The target is a DUF4258 domain-containing protein from Archaea, and the binder is a nanobody, both numbered sequentially from the first residue shown.

Target sequence: MDILNKIKSAIIKGNINITDHADTRIVEWDISDDELYDSVLNGQVIEEYTDDKPFPSCLIYGMSNNKYIHSVWAYSEEQDIAVVITVYIPDKNKWIDYKIRK

Starting nanobody: EVQLVESGGGTVQPGGSLRLSCEVSGTSFPAYEMGWDRQAPGKQRELVATIDMDDSTYYADSVKGRFAISRDKDKNTVYLEMNNLKPEDTAVYYCDVETFDGATLTSLRSWGQGTQVTVSS

Predicted starting complex, target first:
Amino acid sequence: MDILNKIKSAIIKGNINITDHADTRIVEWDISDDELYDSVLNGQVIEEYTDDKPFPSCLIYGMSNNKYIHSVWAYSEEQDIAVVITVYIPDKNKWIDYKIRK
Amino acid sequence: EVQLVESGGGTVQPGGSLRLSCEVSGTSFPAYEMGWDRQAPGKQRELVATIDMDDSTYYADSVKGRFAISRDKDKNTVYLEMNNLKPEDTAVYYCDVETFDGATLTSLRSWGQGTQVTVSS
């Protein structure tokens, strides 16, 4: 099962940890937790960060409520928990179709 | 443990330039947000600049247009280019980073020991 499917499964189970950093960014961007989760459940991985510690992480792109949402998630296989590291609305000056870095 | 090694501080005349750098190492890598704070004598610590994972940047109004933050992901290093320095920029500059602590499943903010920047005529 790839990292995205593991993250989706963890969301469905409620096995989610939102970091203080991510909580702050969610408020800054006026994104609800439900909008975040919806964007991931219907989203796609656009970058993988396999060297991240303590667990590998990935950048997920998805849409919810006409918002184009980027979120960085890690997954702990040992604890079966998905961790939200950061969330933002991608700057279209930095991203092609919100998915490819310029 | 995250370790932060700052360098590049010193004494310059007004209008001068300095480049600060901060190398981040340790088992708690990566840093999801990197940045610089400063604290002048008798003042509260203030945020100077940050750079997030998407390379978006923030600058305090007092340094906007004069300072530039950047990062080298391969070297795990954040830089602060400081130009047109003013006596008001005199402070100890601290590298700060935000990482994830897998043991506690929380965000962890760490600061370096600081590097002195002095701007004097």

Every structure and ranking below is computed, and no binding has been measured.

### Variant 1: Asp54Tyr + Gly102Met

In the starting nanobody, Asp54 in CDR2 rests against the target's Tyr88, while Gly102 in CDR3 only grazes Pro54, Phe55 and Gln79. What do two larger side chains do here?

The pair is predicted to be harmless, ranking level with the incumbent, which stays unchanged. Tyr54 now lies against the target's Tyr49, Val72 and Thr86 and hydrogen-bonds to Ser57; Met102 reaches Phe55, Ala74 and Val83. But the whole pose shifts, and binder Glu98 loses its hydrogen bond to His21. Gains and losses probably offset each other.

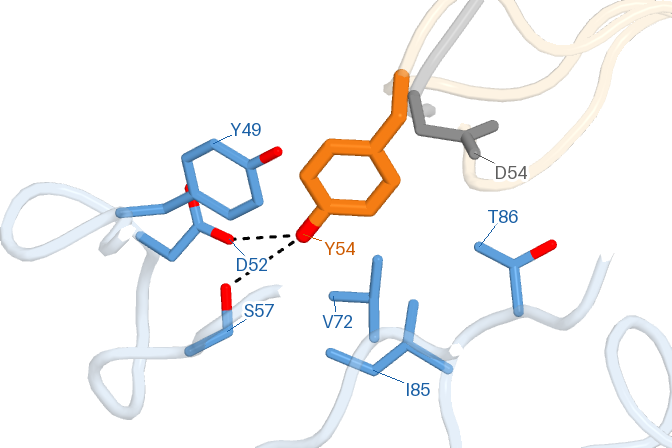
Close-up of Asp54Tyr, with the old side chain in gray, the new one in orange and target residues Tyr49, Ser57, Val72 and Thr86 in blue; the old binder is laid onto the new pose. Only one of the repeated predictions is pictured each time, with dashes for its possible hydrogen bonds; only those that persist from model to model count as bonds in the text.

### Variant 2: Phe29Tyr + Phe100Asp + Leu105Ile + Ser107Leu

Phe29 in CDR1 meets the target's Lys53 backbone to backbone. The other three sites are in CDR3: Phe100 lies against Thr19, Pro54, Phe55 and Val83; Leu105 covers Phe55, Gln79 and Ile81, with a backbone hydrogen bond to Asn17; Ser107 bonds to the backbone of His21. How does the interface take all four swaps?

This variant ranks lower, and the incumbent stands. The model finds no reliable placement, so there are no new contacts to read. One plausible reason is that Asp100 puts a negative charge where an aromatic ring met a largely greasy patch, but four swaps together cannot show which one matters.

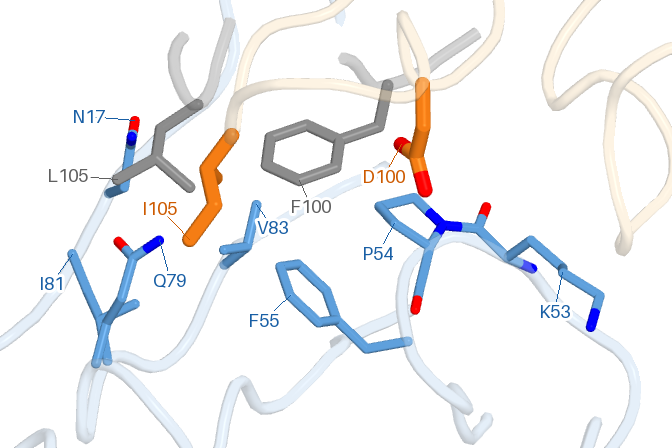
Close-up of Leu105Ile and Phe100Asp near target residues Asn17, Pro54, Phe55, Gln79 and Val83, with the variant laid onto the earlier design's pose.

### Variant 3: Phe29Val

Phe29 touches the target's Lys53 through its backbone. Does a smaller greasy side chain serve as well?

It makes no real difference in the ranking, and Phe29 stays. Val29 holds no lasting contact, and Phe100 drops its contacts with the target's Thr19 and Pro54. Since the original contact was backbone to backbone, the side chain here may matter little.

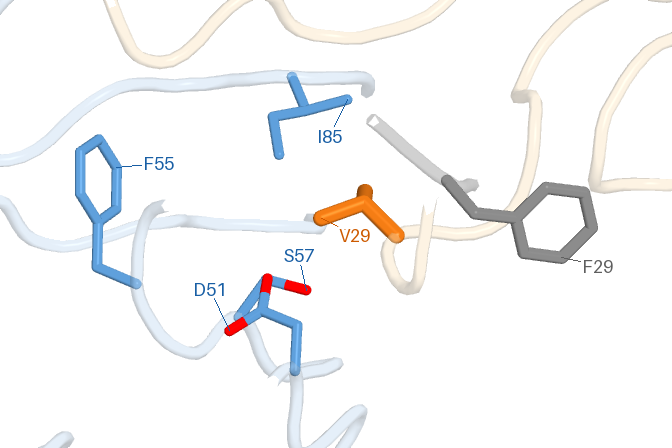
Close-up of Phe29Val near target residues Asp51, Phe55, Ser57 and Ile85, with the old binder laid onto the new pose.

### Variant 4: Phe29Tyr

The same CDR1 position now receives a ring with a hydroxyl group. Does that extra polarity change the modelled interaction with the target's Lys53?

The variant ranks about even with the incumbent, which is kept. The model is unsure of the pose, so what Tyr29 touches remains unknown. An even ranking does fit a position where the side chain counts for little.

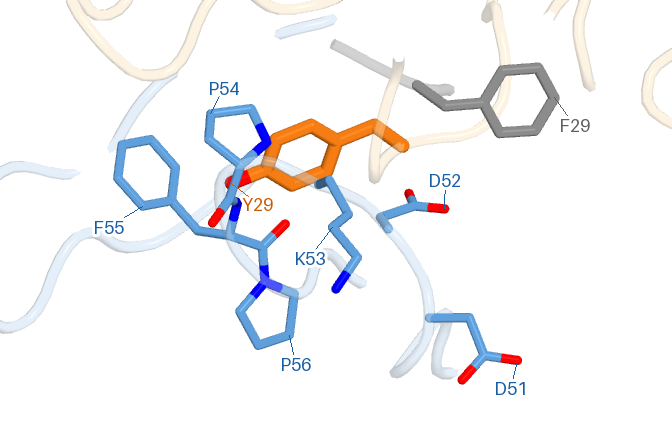
Close-up of Phe29Tyr near target residues Asp52, Lys53, Pro54 and Phe55, with the variant laid onto the earlier design's pose.

### Variant 5: Phe29Glu + Met53Phe + Asp54Glu + Leu105Gln

Besides Phe29 and Leu105, this variant alters two CDR2 residues: Met53, which sits against the target's Val72 and Thr86, and Asp54, which leans on Tyr88. What do the four swaps do together?

They leave the ranking essentially where it was, so none is carried forward. Glu54 gains much, touching Tyr88, Pro90, Asp91, Lys94 and Trp95, with hydrogen bonds to Trp95 and the backbone of Asp91. Phe53 covers Tyr49, Val72 and Tyr88, and Gln105 bonds to Gln79. Glu29, however, sits beside the target's Asp52, and that repulsion between like charges may cancel some of the gain.

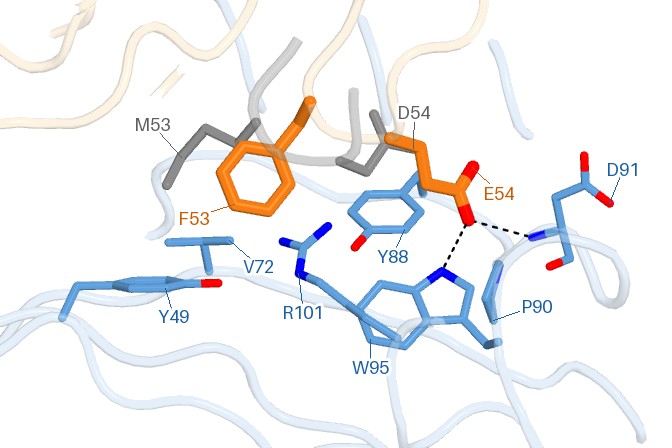
Close-up of Asp54Glu and Met53Phe near target residues Tyr49, Val72, Tyr88, Pro90, Asp91 and Trp95.

### Variant 6: Glu98Asp + Phe100Asp

In CDR3, Glu98 hydrogen-bonds to the target's His21, and Phe100 lies against Thr19, Pro54, Phe55 and Val83. Can two aspartates take their places?

This one is expected to be a weaker binder, and the incumbent remains. No dependable pose emerges. Losing the ring at 100 to a charged group could explain the drop, though the shorter acid at 98 is not ruled out.

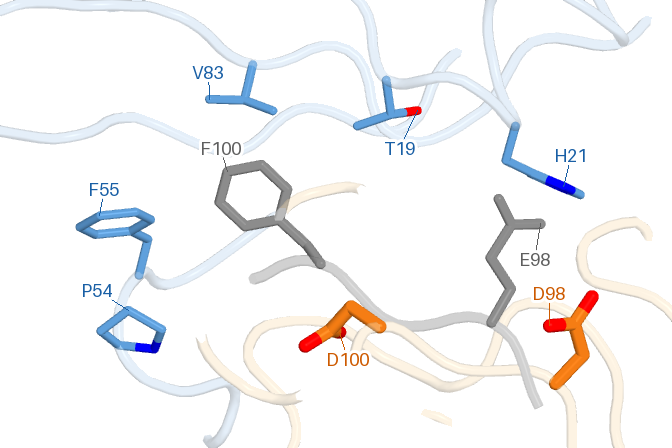
Close-up of Phe100Asp and Glu98Asp near target residues Thr19, His21, Pro54, Phe55 and Val83.

### Variant 7: Glu33Asp

Glu33 in CDR1 comes only marginally close to the target's His21. Does shortening it while keeping its charge matter?

The swap is predicted to be harmless but brings no gain, so Glu33 is retained. Asp33 also makes only slight contact with His21. Nearby, binder Glu98 loses its hydrogen bond and its contact with that histidine, yet the ranking holds; the contacts do not explain why.

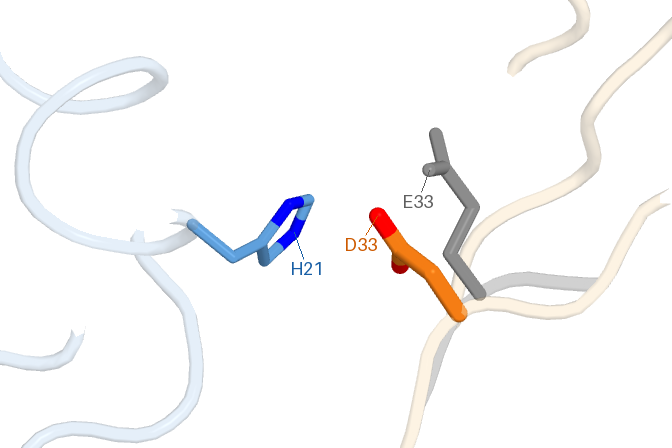
Close-up of Glu33Asp near target residue His21.

### Variant 8: Phe29Ser + Tyr32His + Asp54Glu + Asp55Gly

Tyr32 in CDR1 lies against the target's Ile85, and Asp55 in CDR2 just reaches Lys94. Phe29 and Asp54 keep the roles already described. What follows from changing all four?

The modelled interaction gets weaker, and nothing is adopted. The pose is too uncertain to supply contacts. His32 offers a smaller, more polar ring to Ile85, a possible cause, but the swaps are not separated.

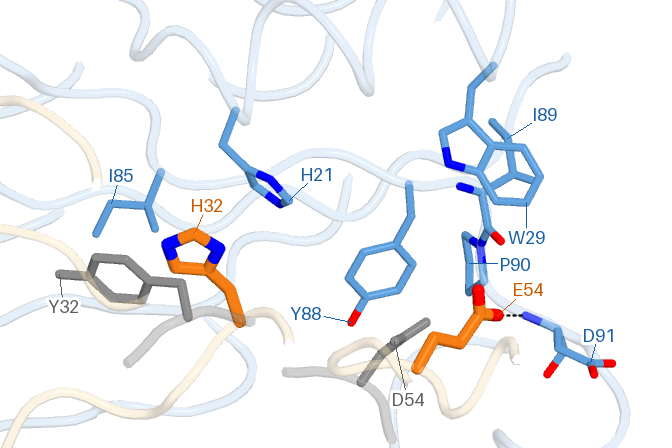
Close-up of Asp54Glu and Tyr32His near target residues His21, Trp29, Ile85, Tyr88, Pro90 and Asp91.

### Variant 9: Ser28Glu + Phe29Gln

Ser28 in CDR1 brushes the target's Lys53, next to the backbone contact made by Phe29. Would a negative charge and an amide do more with that lysine?

The ranking hardly moves, so the incumbent is unchanged. Both new side chains do lie against Lys53, but Phe100 loses its contact with the target's Thr19. Glu28 has the charge to suit a lysine, yet no salt bridge is modelled, which may be why the added contact earns so little.

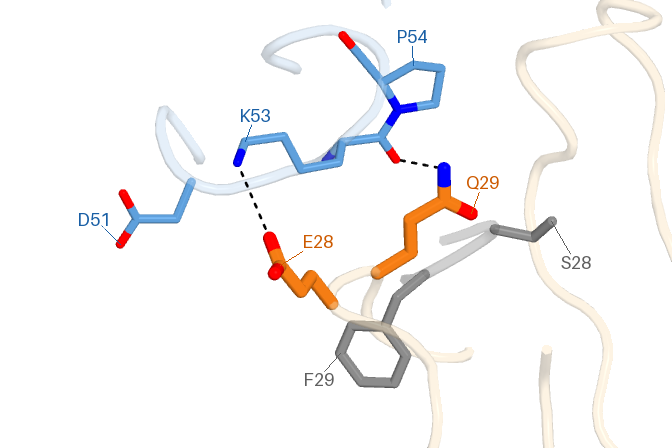
Close-up of Phe29Gln and Ser28Glu near target residues Asp51, Lys53 and Pro54.

### Variant 10: Asp52Asn + Phe100Lys

Binder Asp52, in CDR2, forms a salt bridge with the target's Arg25. Phe100 still lies against Thr19, Pro54, Phe55 and Val83. What happens if the first loses its charge and the second gains one?

The variant ranks lower and is set aside. The model does not settle on a pose. Asn52 cannot form the salt bridge, and Lys100 replaces a ring with a charge; either could contribute.

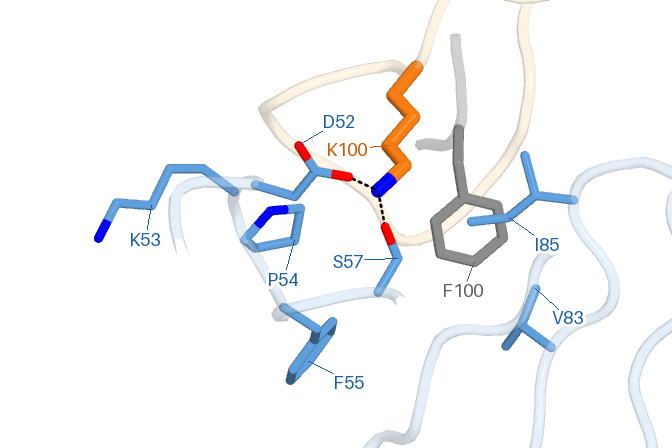
Close-up of Phe100Lys near target residues Asp52, Lys53, Pro54, Phe55, Val83 and Ile85.

### Variant 11: Phe29Leu + Asp52Gly

Here the salt bridge from binder Asp52 to the target's Arg25 is removed along with its side chain, while Phe29 becomes another greasy residue. Does the interface hold?

It is expected to bind less well, and the incumbent stays. Again the placement is unreliable. Glycine has no side chain to offer Arg25, which may account for the fall, although Phe29Leu is not tested alone.

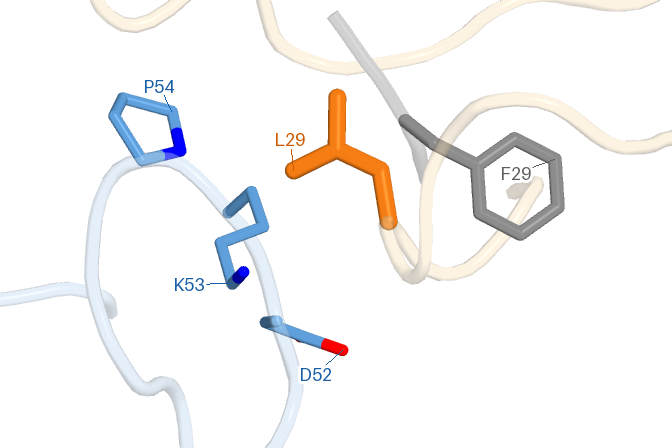
Close-up of Phe29Leu near target residues Asp52, Lys53 and Pro54.

### Variant 12: Tyr32His + Asp52Glu + Asp55Gly + Leu105Arg

This combination keeps a negative charge at 52 but changes Tyr32 beside the target's Ile85, Asp55 near Lys94, and Leu105 over Phe55, Gln79 and Ile81. How does it compare?

It is predicted to be harmful, and no swap is kept. No trustworthy contacts can be read. Arg105 would bring a positive charge to a partly greasy surface, a reasonable suspect among four.

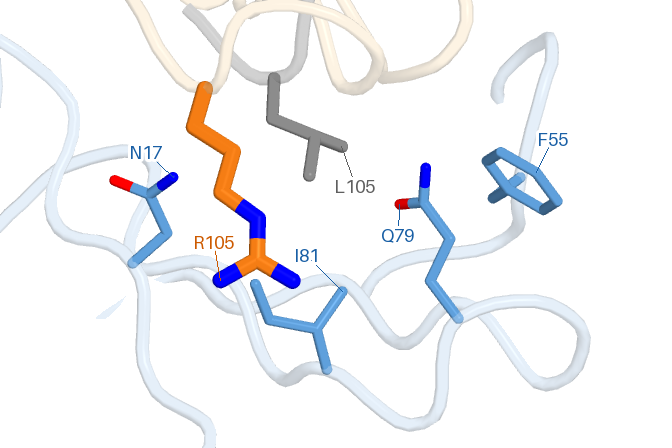
Close-up of Leu105Arg near target residues Asn17, Phe55, Gln79 and Ile81.

### Variant 13: Pro30Arg

Pro30 in CDR1 makes only slight contact with the target's Asp52. What can a long, positively charged side chain do in its place?

The variant ranks higher and becomes the incumbent, so Arg30 is carried forward. It forms a salt bridge with the target's Asp52 and also lies against Tyr49. Opposite charges meeting is the likely reason, and here a single swap earns the credit.

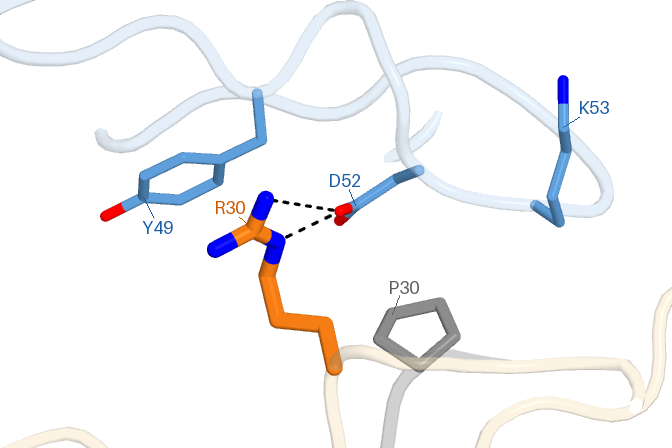
Close-up of Pro30Arg near target residues Tyr49, Asp52 and Lys53.

### Variant 14: Leu105Ala

In the new incumbent, Leu105 in CDR3 lies against the target's Phe55 and Ile81 and makes a backbone hydrogen bond to Asn17. How much of that side chain is needed?

Trimming it is predicted to be harmless; Leu105 stays, since nothing is gained. Ala105 merely grazes Asn17 and Val83, and Glu98 loses its hydrogen bond to His21. The backbone of binder Ala103 now bonds to Gln79, which may partly compensate.

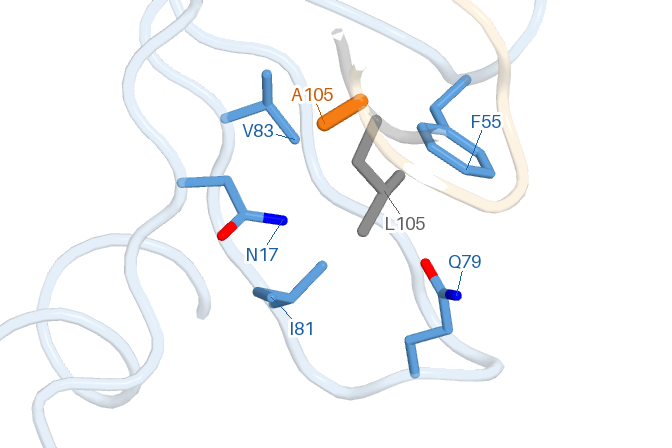
Close-up of Leu105Ala near target residues Asn17, Phe55, Gln79, Ile81 and Val83.

### Variant 15: Asp52Phe + Phe100Gln

Binder Asp52 has its salt bridge with the target's Arg25, and Phe100 touches Thr19, Pro54, Phe55, Val83 and Ile85. What if the aromatic ring goes to 52 and an uncharged polar chain to 100?

The modelled interaction gets stronger, and both swaps join the incumbent. The pose shifts: Phe52 lies against the target's Trp29 and Tyr88, while Gln100 touches Lys53, Pro54 and Ile85 and hydrogen-bonds to the backbone of Phe55. Tyr32 gains hydrogen bonds to the target's Asp52 and Ser57. Aromatic contact at 52 may outweigh the lost salt bridge, but the two swaps share the credit.

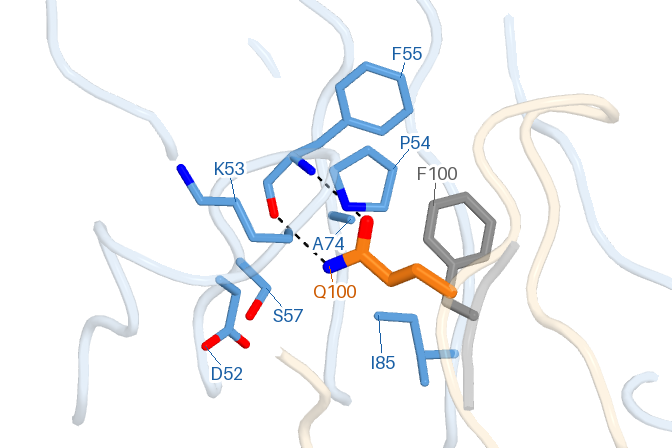
Close-up of Phe100Gln near target residues Lys53, Pro54, Phe55, Ala74 and Ile85.

### Variant 16: Phe29Lys + Met53Ile + Glu98Leu + Ser107Thr

After that shift, Phe29 has no lasting contact, Met53 lies against the target's Tyr49 and Val72, Glu98 just touches Ile85, and Ser107 rests on Ile85. Do these four swaps suit the new pose?

Together they rank higher, and all four are kept. Ile53 touches Tyr49 and Leu59, Leu98 lies against His21, and Thr107 meets Thr19 and Ile85. Lys29 only skims Lys53. The added greasy surface at 53 and 98 may help, but no single swap can be credited.

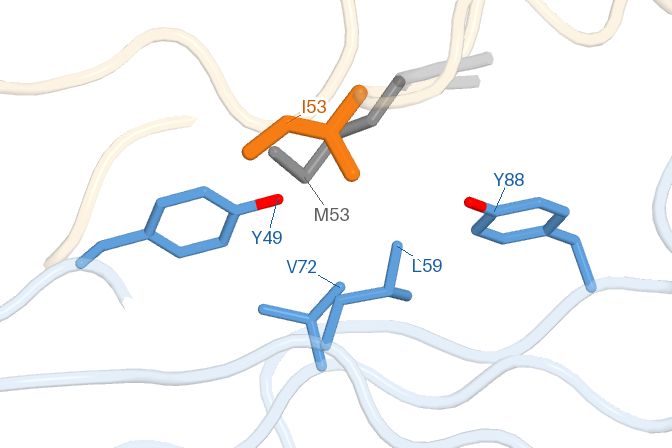
Close-up of Met53Ile near target residues Tyr49, Leu59, Val72 and Tyr88.

### Variant 17: Tyr32His + Glu33Tyr

Both CDR1 residues are now busy. Tyr32 hydrogen-bonds to the target's Asp52 and Ser57 and lies against Val72 and Ile85; Glu33 bonds to His21 and Thr86 and forms a salt bridge with Arg25. What do the swaps do to this network?

The variant ranks far lower, and the incumbent is untouched. The model offers no convincing pose. Tyr33 has no negative charge to pair with Arg25, a likely part of the loss, though His32 may share the blame.

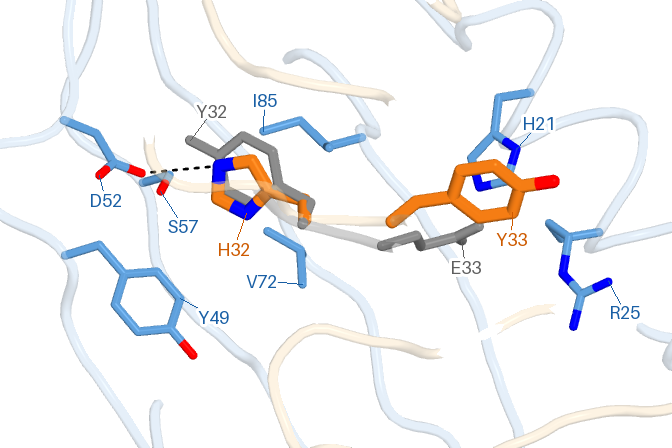
Close-up of Tyr32His and Glu33Tyr near target residues His21, Arg25, Asp52, Ser57, Val72 and Ile85.

### Variant 18: Tyr58Leu

Tyr58, at the end of the CDR2 region, lies against the target's Trp29. Can a greasy chain without a ring do that job?

It is predicted to be a helpful swap, and Leu58 enters the incumbent. Leu58 keeps the contact with Trp29, and the backbone of Ile53 gains a hydrogen bond to Arg101, while Thr107 loses its contact with Thr19. A nonpolar chain suits tryptophan, but so did tyrosine, so the contacts only partly explain the gain.

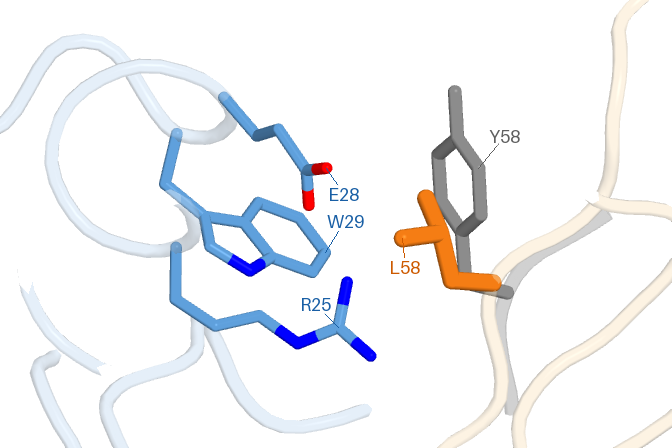
Close-up of Tyr58Leu near target residues Arg25, Glu28 and Trp29.

### Variant 19: Gln100Trp

Gln100 lies against the target's Lys53, Pro54 and Ile85 and hydrogen-bonds to the backbone of Phe55. Would a large aromatic residue grip this region better?

It is expected to be a much weaker binder, and Gln100 stays. Trp100 touches Ala74, Val83 and Ile85 instead, and Ile53 loses its contact with Leu59. Losing the hydrogen bond to Phe55 is a plausible reason, though hardly a full account of so large a drop.

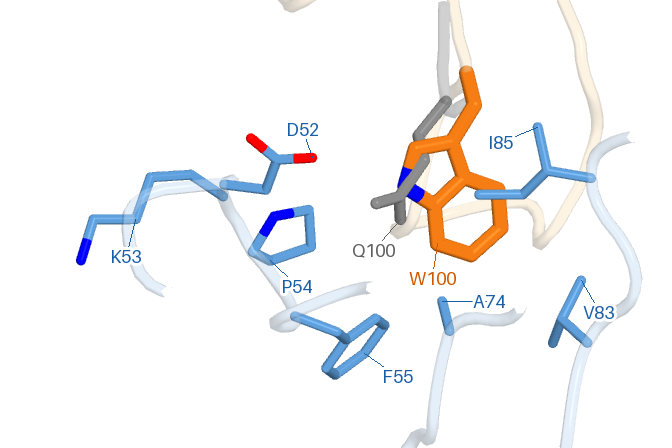
Close-up of Gln100Trp near target residues Lys53, Pro54, Phe55, Ala74, Val83 and Ile85.

### The final design

The overall best is the incumbent with Leu58. It combines Phe29Lys, Pro30Arg, Asp52Phe, Met53Ile, Tyr58Leu, Glu98Leu, Phe100Gln and Ser107Thr, and is predicted to be a far stronger binder than the start.

Final nanobody: EVQLVESGGGTVQPGGSLRLSCEVSGTSKRAYEMGWDRQAPGKQRELVATIFIDDSTLYADSVKGRFAISRDKDKNTVYLEMNNLKPEDTAVYYCDVLTQDGATLTTLRSWGQGTQVTVSS

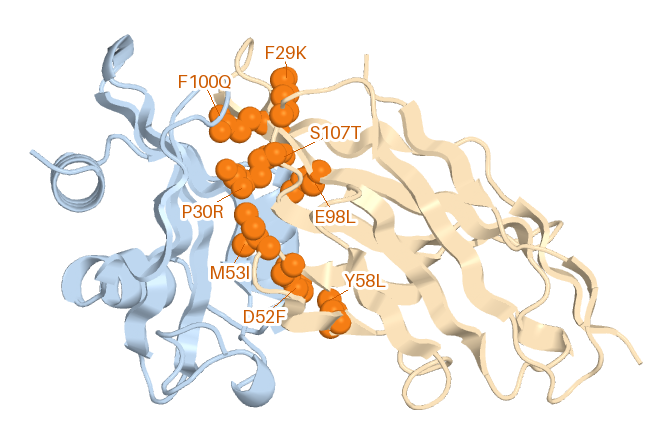
The whole final complex, with the target in pale blue, the binder in pale orange and the side chains that differ from the start as orange spheres.

### What this target wants from a binder

The predictions favor a positive charge at binder position 30, where arginine pairs with the target's Asp52; this is the clearest lesson, because the swap was made alone. Leucine at 58, against Trp29, is also favored on its own evidence.

In the final model, Tyr32 and Glu33 carry much of CDR1's contact, the first with Asp52, Ser57, Val72 and Ile85, the second with Arg25, His21 and Thr86. Keeping both looks wise: changing them together is predicted to be very costly, although shortening Glu33 to aspartate was harmless in the earlier pose.

Phenylalanine at 52, isoleucine at 53 and leucine at 98 give the target's Trp29, Tyr88, Tyr49, Leu59 and His21 nonpolar partners. Each arrived with other swaps, so its own share is unknown. Asp54 adds hydrogen bonds to His70, Tyr88 and Trp95.

Position 100 favors glutamine in the final pose. Tryptophan there is predicted to be very harmful, and aspartate and lysine appear only in lower-ranked combinations. Positions 29 and 105 are more forgiving: valine or tyrosine at 29 and alanine at 105 each change little alone. Arginine at 105 is best treated with caution, having appeared only in a lower-ranked combination.